User: What surface does this minibinder cover on its target, an Immunity protein 63 domain-containing protein from Nocardiaceae?

Target: MRSDLRFHGPWNDRLPDPVPVVHRDLDVSVGGRELTTLTREHLEYWVRRIELEQPGNTFMVVDRPDEPGYIQTYRNSATDFYLEWSDAPPPAPSRQTVVNDEAQIVALLWAWLEGDYTELDALDWESFDRVTGDILS

Starting binder: MKYFSVEIDGERFIVTEKPSGSLKARAENGSRAYYLPGSILQIIEKDGSYRIVPVFYLKLKPITEEEAQ

The two are predicted to dock like this:
Amino acid sequence: MRSDLRFHGPWNDRLPDPVPVVHRDLDVSVGGRELTTLTREHLEYWVRRIELEQPGNTFMVVDRPDEPGYIQTYRNSATDFYLEWSDAPPPAPSRQTVVNDEAQIVALLWAWLEGDYTELDALDWESFDRVTGDILS
Amino acid sequence: MKYFSVEIDGERFIVTEKPSGSLKARAENGSRAYYLPGSILQIIEKDGSYRIVPVFYLKLKPITEEEAQ
């Protein structure tokens, strides 16, 4: 099954005018789907649909093929999200926190796509070892 | 790409670690599973029910790409 962005709404070859910023060549998993492309509007659409349409797929993972680092969210409820941000595979630690606002999750994931880590760095992260589960800070 | 296997409650899963560090998983018996990097594996059973297993409880055994087929 190909990316839903190409066939189900905010993505096909007819982008809006003016053309939004588009991030391409991504490896996105959300709601049981694999996507390669996101605009801000697409990201809003998919984050909103977590849990609402696929009770067994309550997460969104964003990374790029062949590049270290990813950002991921897991939706526990309408207002309760787990957020994880990692720079590299083990042995590098990962970071986790809770965010209680859907719009903030969208903004943080978008900022990650933009390479703007200002708001991400300001969050109250819990650092952990991915191999052992040990809390590091 | 790195590949691993793991057994959870008698069921074997094939785990793929992407260059990013994120993990994906699939069950050999038709169950679907996704690792949530750094925290949990969500397993969707054939009957639509779920279970969640913390990833750090799992012993991932390295396997070859051929073995992961």

Reply: It covers a face of strands and their bordering loops. The target offers an aromatic patch at F59, Y70 and Y74, an acidic patch at D27, E34 and D63, and a loop running from R130 to G133. All structures and binding outcomes here are computer predictions, not measurements.

Each mutant is compared with the parent, the best design up to that point. Residues belong to the binder unless marked as the target's.

User: What does Y35→W/F56→Y do?

Reply: It is expected to help, and becomes the parent. The contacts don't explain why. Y35 grazes target Q72, whereas W35 has no lasting partner. F56 rests against target T132 and G133, whereas Y56 only brushes the threonine. Neither mutation can be credited alone.

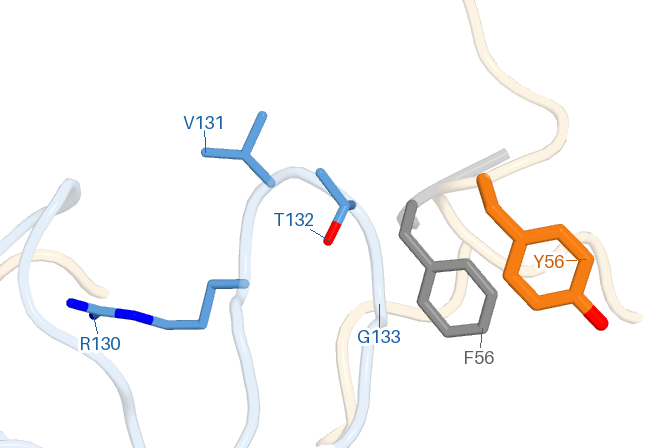
F56→Y beside target R130 to G133, with the old side chain gray, the new one orange and target residues blue. Dashes in these pictures mark polar contacts in a single prediction; the text follows the consensus of the predictions, so the two can differ.

User: What about Y56→P?

Reply: The modelled interaction gets much stronger, so the proline is carried forward. P56 settles against target T132, which the tyrosine only skims. Next door, Y57 gains contact with target P90 and a backbone-to-backbone hydrogen bond with target R130, while R32 bonds to the backbone of target P55. Proline restricts backbone rotation, so it may hold this binder loop in a shape that pairs with the target's loop.

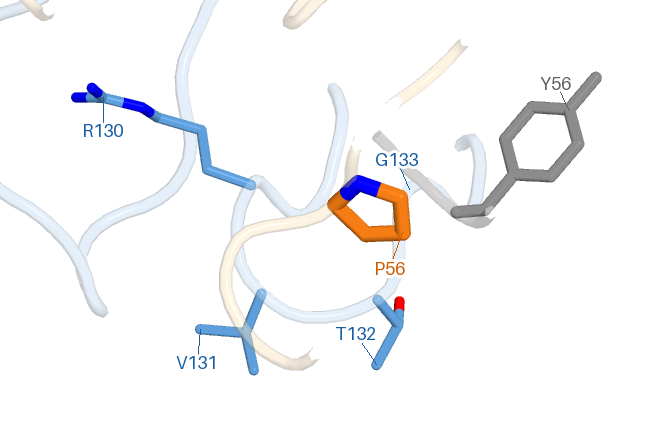
Y56→P near target R130 to G133, with the old binder laid onto the new pose.

User: And R26→K/L58→R?

Reply: Predicted binding is about the same, and the parent stays. Neither residue at strand position 26 engages the target steadily. In the loop, R58 keeps leucine's backbone hydrogen bond with target V131 and its contacts with target V131 and T132, suggesting that the backbone matters more here than the side chain.

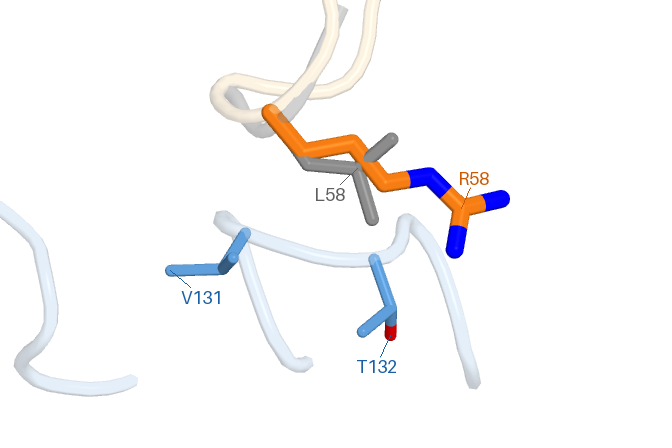
L58→R beside target V131 and T132.

User: How does E17→D/Q42→Y fare?

Reply: This pair is expected to hurt badly. E17 lightly touches target P89 and P90, and D17 reaches only the latter. Q42 skims target G56 and Y74, while Y42 leans on the glycine. K24 even gains a salt bridge to target D27, so the contacts leave the decline unexplained.

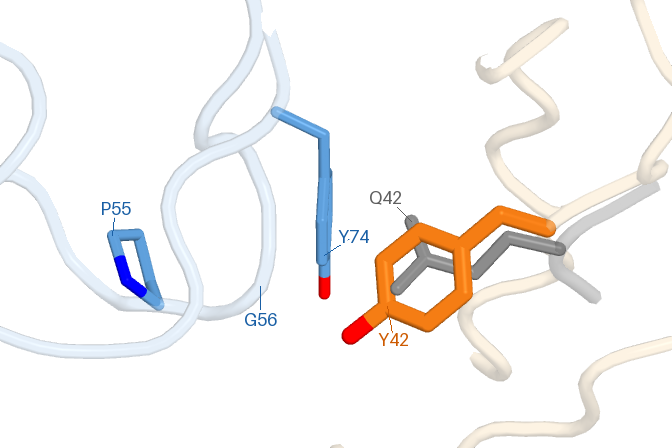
Q42→Y with target P55, G56 and Y74.

User: What happens with E17→K/G38→L?

Reply: The modelled interaction gets far weaker. K17 adds a hydrogen bond to the backbone of target P90. In the loop, L38 meets target Y82, Q96 and F128 but gives up glycine's backbone bond to target E84. Hydrogen bonds from G21 to target R130 and from R32 to target P55 also disappear. These losses may outweigh the new packing, though either mutation could be responsible.

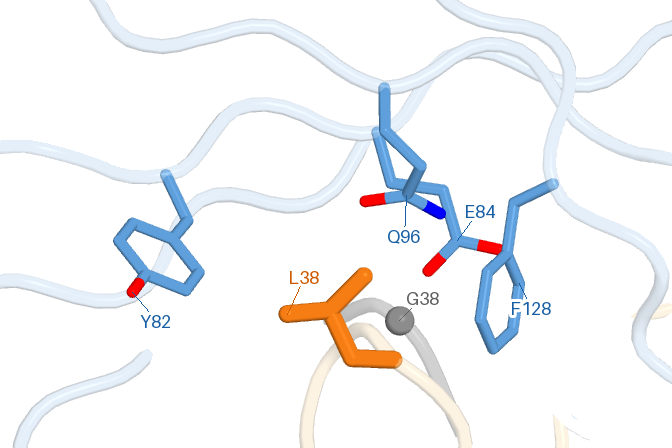
G38→L among target Y82, E84, Q96 and F128.

User: What about E17→Y/G21→L?

Reply: A large loss of binding is predicted. The mutant cannot be placed reliably on the target, so its contacts are unknown. In the parent, the backbone of strand residue G21 hydrogen-bonds to target R130, and such a close approach may leave little room for a side chain.

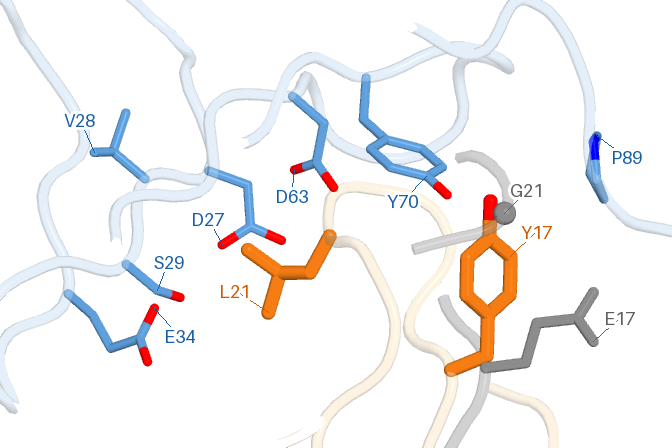
G21→L and E17→Y overlaid on the parent's pose, with target residues including D27, D63, Y70 and P89.

User: And G21→A/L58→F?

Reply: These are also expected to hurt greatly. Again no dependable binding arrangement emerges, so the backbone bonds from G21 to target R130 and from L58 to target V131 cannot be followed. Both mutants lacking G21 behave alike, which points toward the glycine, although neither isolates it.

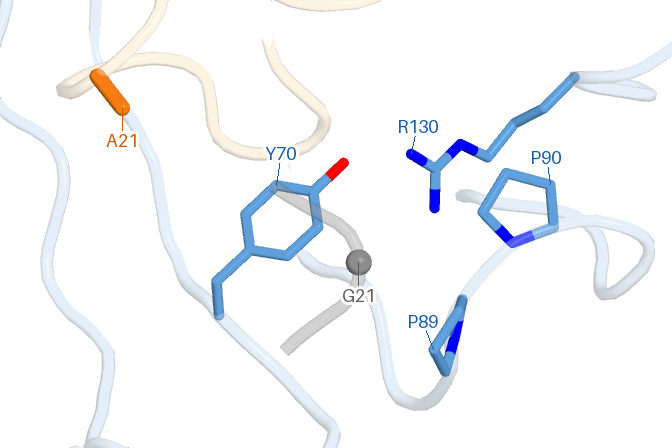
G21→A overlaid on the parent's pose, near target Y70, P89, P90 and R130.

User: What does W35→F/G38→R do?

Reply: The modelled interaction gets stronger, making this the new parent. F35 keeps the backbone hydrogen bond to target Q72 that W35 makes in the outgoing parent. R38 preserves glycine's backbone bond to target E84, lies against target Q96 and F128, and forms a salt bridge with target E126. R32 loses its bond to target P55, and Y34 its contact with target G56. Arginine may suit this spot by offering both packing and a complementary charge, but its effect is not separated from that of F35.

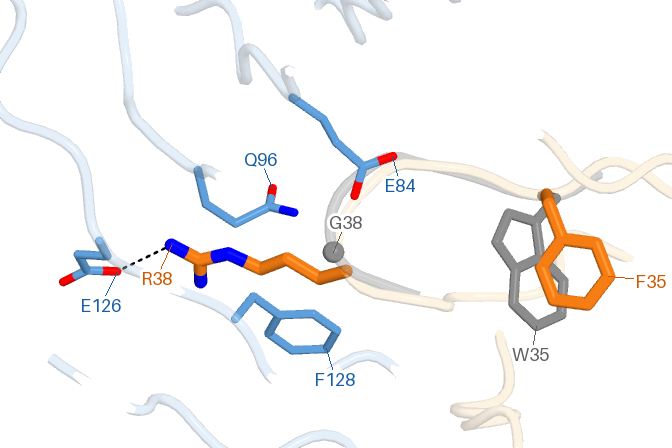
G38→R and W35→F with target E84, Q96, E126 and F128.

User: How about S20→Q/L36→F?

Reply: Predicted binding falls sharply. In its loop, S20 hydrogen-bonds to target D63 and pairs backbones with target E67 and G69. Q20 keeps only the last of these bonds and adds one to the backbone of target R64. On the strand, L36 touches target F59 and Y74, but F36 touches only the tyrosine. The salt bridge from R38 to target E126 goes too.

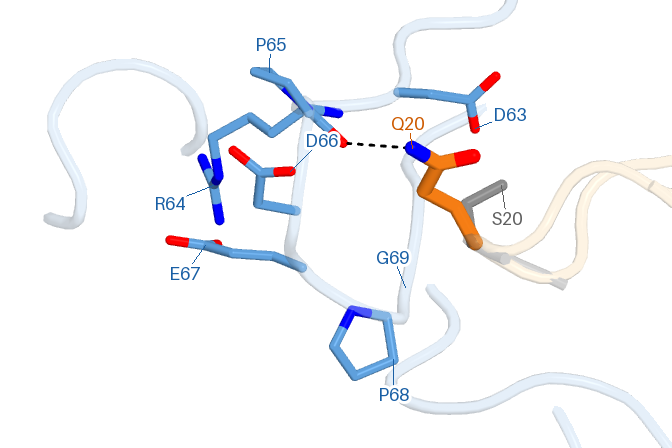
S20→Q beside the target stretch from D63 to G69.

User: And L36→F alone?

Reply: By itself, it makes the modelled interaction much weaker. F36 again keeps target Y74 and loses target F59, while R38 parts from target E126 and S39 from target F128. Leucine probably fits between the two aromatics in a way that a rigid ring cannot without shifting its neighbours. This also leaves the cost of S20→Q uncertain.

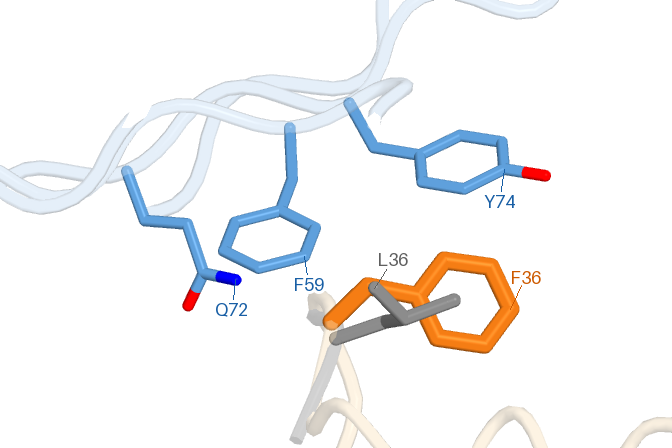
L36→F with target F59, Q72 and Y74.

User: What comes of F35→D/S39→Q?

Reply: They are expected to hurt severely. D35 trades the backbone bond to target Q72 for a hydrogen bond to target S29 and contacts with target F59 and V61. Position 39 moves from touching target F128 to bonding with target R130. Meanwhile L36 loses both aromatic partners, so the new bonds seem to come at the price of unseating this strand.

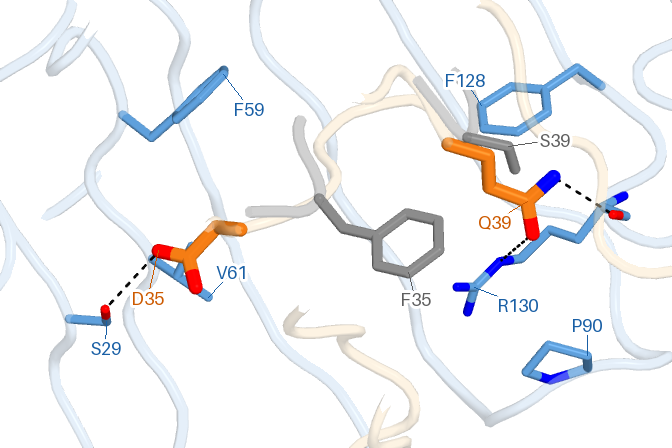
S39→Q and F35→D with target S29, F59, V61, P90, F128 and R130.

User: What about Y50→T?

Reply: The prediction hardly moves, and the parent is kept. Y50 reaches from its strand to target G56, while T50 makes no persistent contact. That touch appears dispensable.

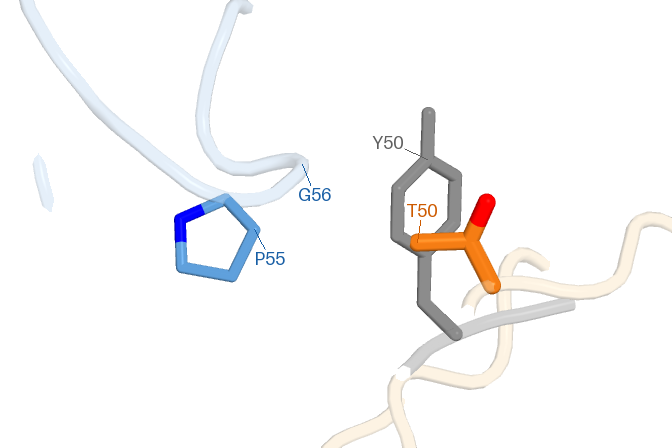
Y50→T near target P55 and G56.

User: And Y34→F?

Reply: The modelled interaction holds about level, so Y34 stays. Both rings lie against target F59, and the other contact shifts from target G32 to target G56. The hydroxyl apparently adds little at this strand position.

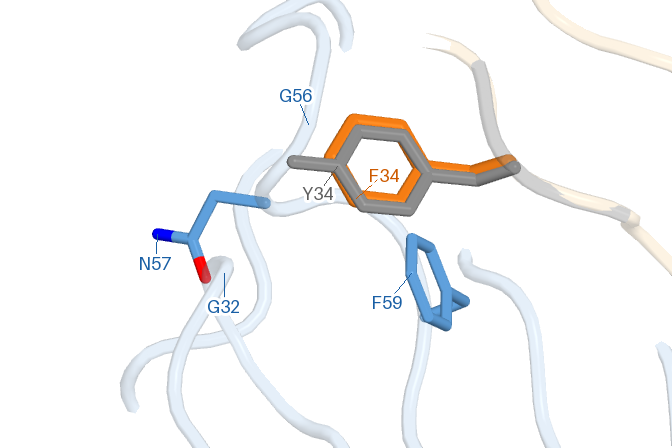
Y34→F with target G32, G56, N57 and F59.

User: What does F35→N do?

Reply: It is expected to hurt a great deal. N35 loses the backbone bond to target Q72 and merely grazes target F59. Around it, Y34 leaves target F59, P37 leaves target Y74, and R38 loses its backbone bond to target E84. Aromatic residues favor strand geometry more than asparagine or aspartate do, so the ring may keep this whole segment in shape.

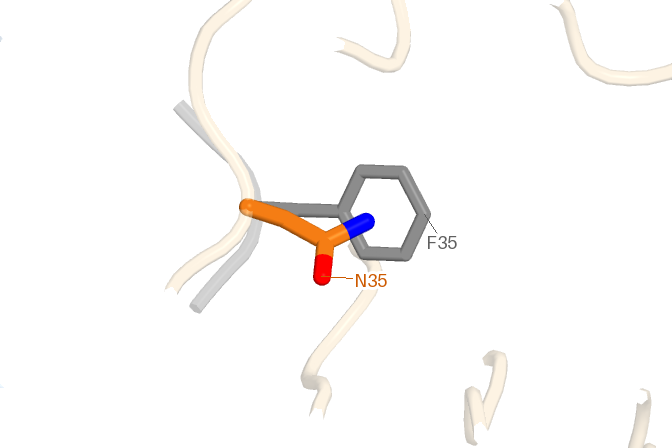
F35→N, with no target residue close enough to be drawn.

User: How does Y34→M/P37→A fare?

Reply: A far weaker interaction is modelled. M34 still reaches target F59. However, P37 nestles among target Q72, Y74, Y82 and E84, and A37 retains only target Y82. F35's bond to target Q72, L36's contact with target F59 and R38's salt bridge are lost as well. Removing the proline ring is a plausible cause, but the methionine may contribute.

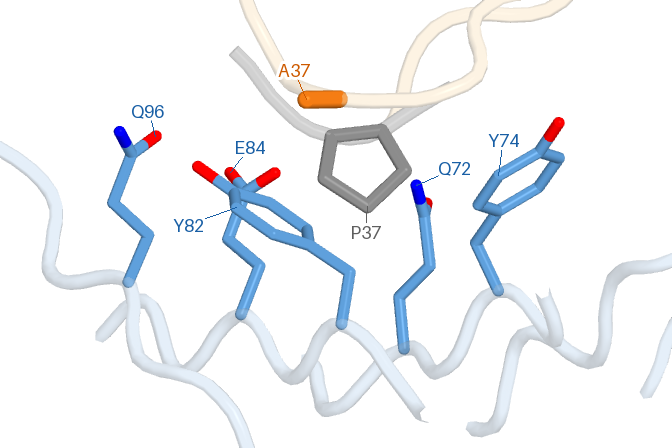
P37→A among target Q72, Y74, Y82, E84 and Q96.

User: What about K18→N/Y57→R?

Reply: The modelled interaction gets weaker. From its strand, K18 forms salt bridges with target D27 and D63, which the shorter, neutral N18 scarcely reaches. R57 keeps tyrosine's contacts with target P90 and V131 and its backbone pairing with target R130 and V131. That makes the lost lysine the likelier cause, though R38 also loses its bridge to target E126.

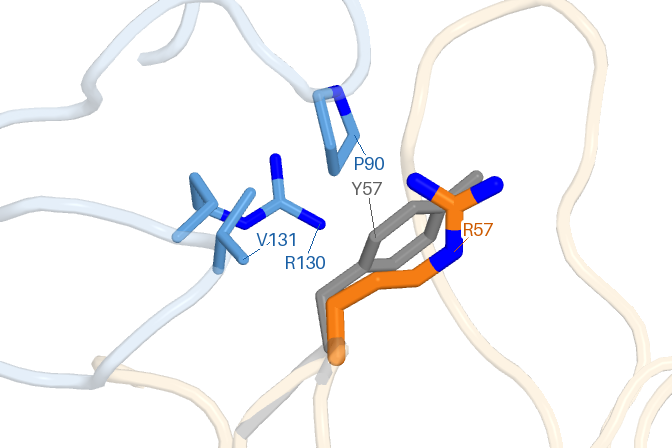
Y57→R beside target P90, R130 and V131.

User: And S20→I/Y34→V?

Reply: Expected binding drops steeply, with no trustworthy placement from which to read contacts. Isoleucine lacks the hydroxyl that S20 can offer target D63, and valine may be too short to replace Y34 against target F59. Either could matter.

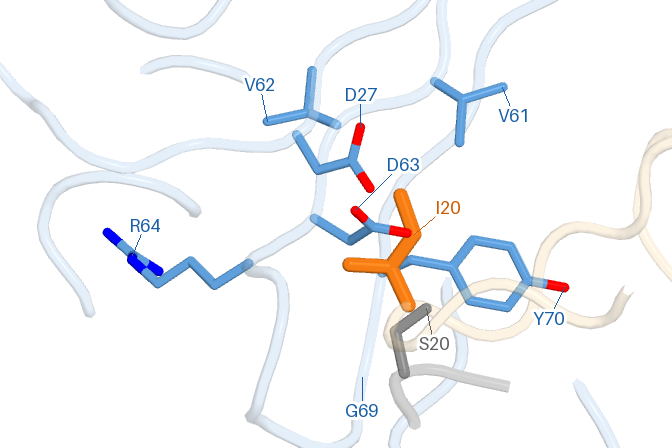
S20→I overlaid on the parent's pose, with target residues including D27, D63, G69 and Y70.

User: What happens with Y50→T/L58→D?

Reply: It is expected to make little difference, and the parent remains. T50 gives up target G56 and just brushes target P55. D58 loses leucine's contact with target T132 but keeps the backbone bond to target V131, again suggesting a tolerant position.

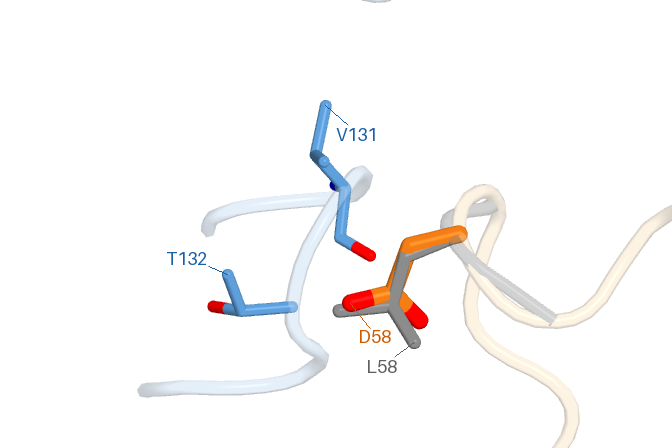
L58→D beside target V131 and T132.

User: What does P56→F do?

Reply: Restoring the starting residue makes the modelled interaction much weaker. P56 sits against target T132, whereas F56 only skims target T132 and G133. Despite a few new contacts elsewhere, K24 loses its salt bridge to target E34 and R38 its backbone bond to target E84. Proline outdoes both aromatics in single mutations, consistent with a role in shaping the loop.

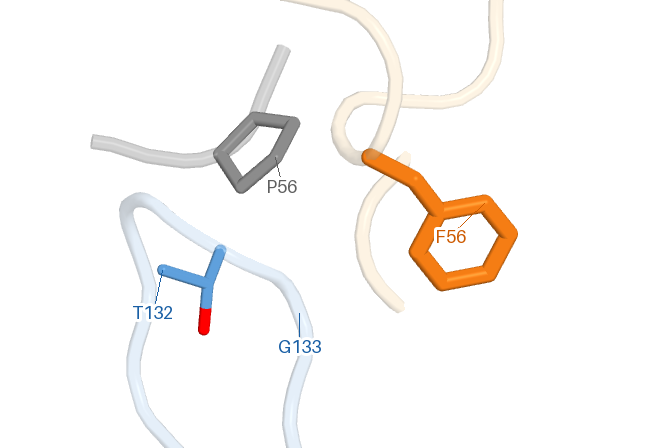
P56→F near target T132 and G133, with the old binder laid onto the new pose.

User: Which design comes out best overall?

Reply: The one carrying Y35→F/G38→R/F56→P relative to the start. Its modelled interaction is far stronger than the starting binder's, and its interface is predicted with confidence.

Final binder: MKYFSVEIDGERFIVTEKPSGSLKARAENGSRAYFLPRSILQIIEKDGSYRIVPVPYLKLKPITEEEAQ

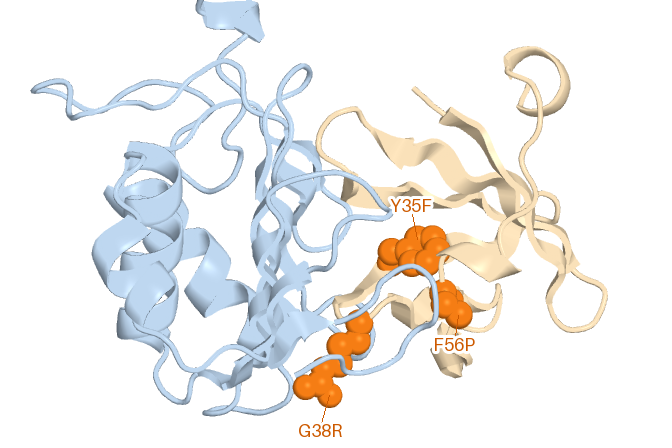
The final complex, with the target pale blue, the binder pale orange and side chains that differ from the start as orange spheres.

User: What does this target want from a binder?

Reply: The predictions favor a well-seated segment from 34 to 39 across the target's aromatic patch. That means an aromatic at 35, leucine at 36 against target F59 and Y74, probably proline at 37, and a long positive side chain at 38 to reach target E126.

They strongly favor proline at 56, with the backbones of 57 and 58 pairing with target R130 and V131. Around the acidic patch, they favor keeping the positive K18 and K24, the small polar S20 and the adjacent G21, though that rests on contacts and paired mutations.

Positions 26, 50 and 58 look tolerant, and 34 accepts tyrosine or phenylalanine. The predictions argue against phenylalanine at 36 or 56, short polar residues at 35, and probably any side chain at 21. They also discourage adding contacts at the expense of the existing backbone hydrogen bonds.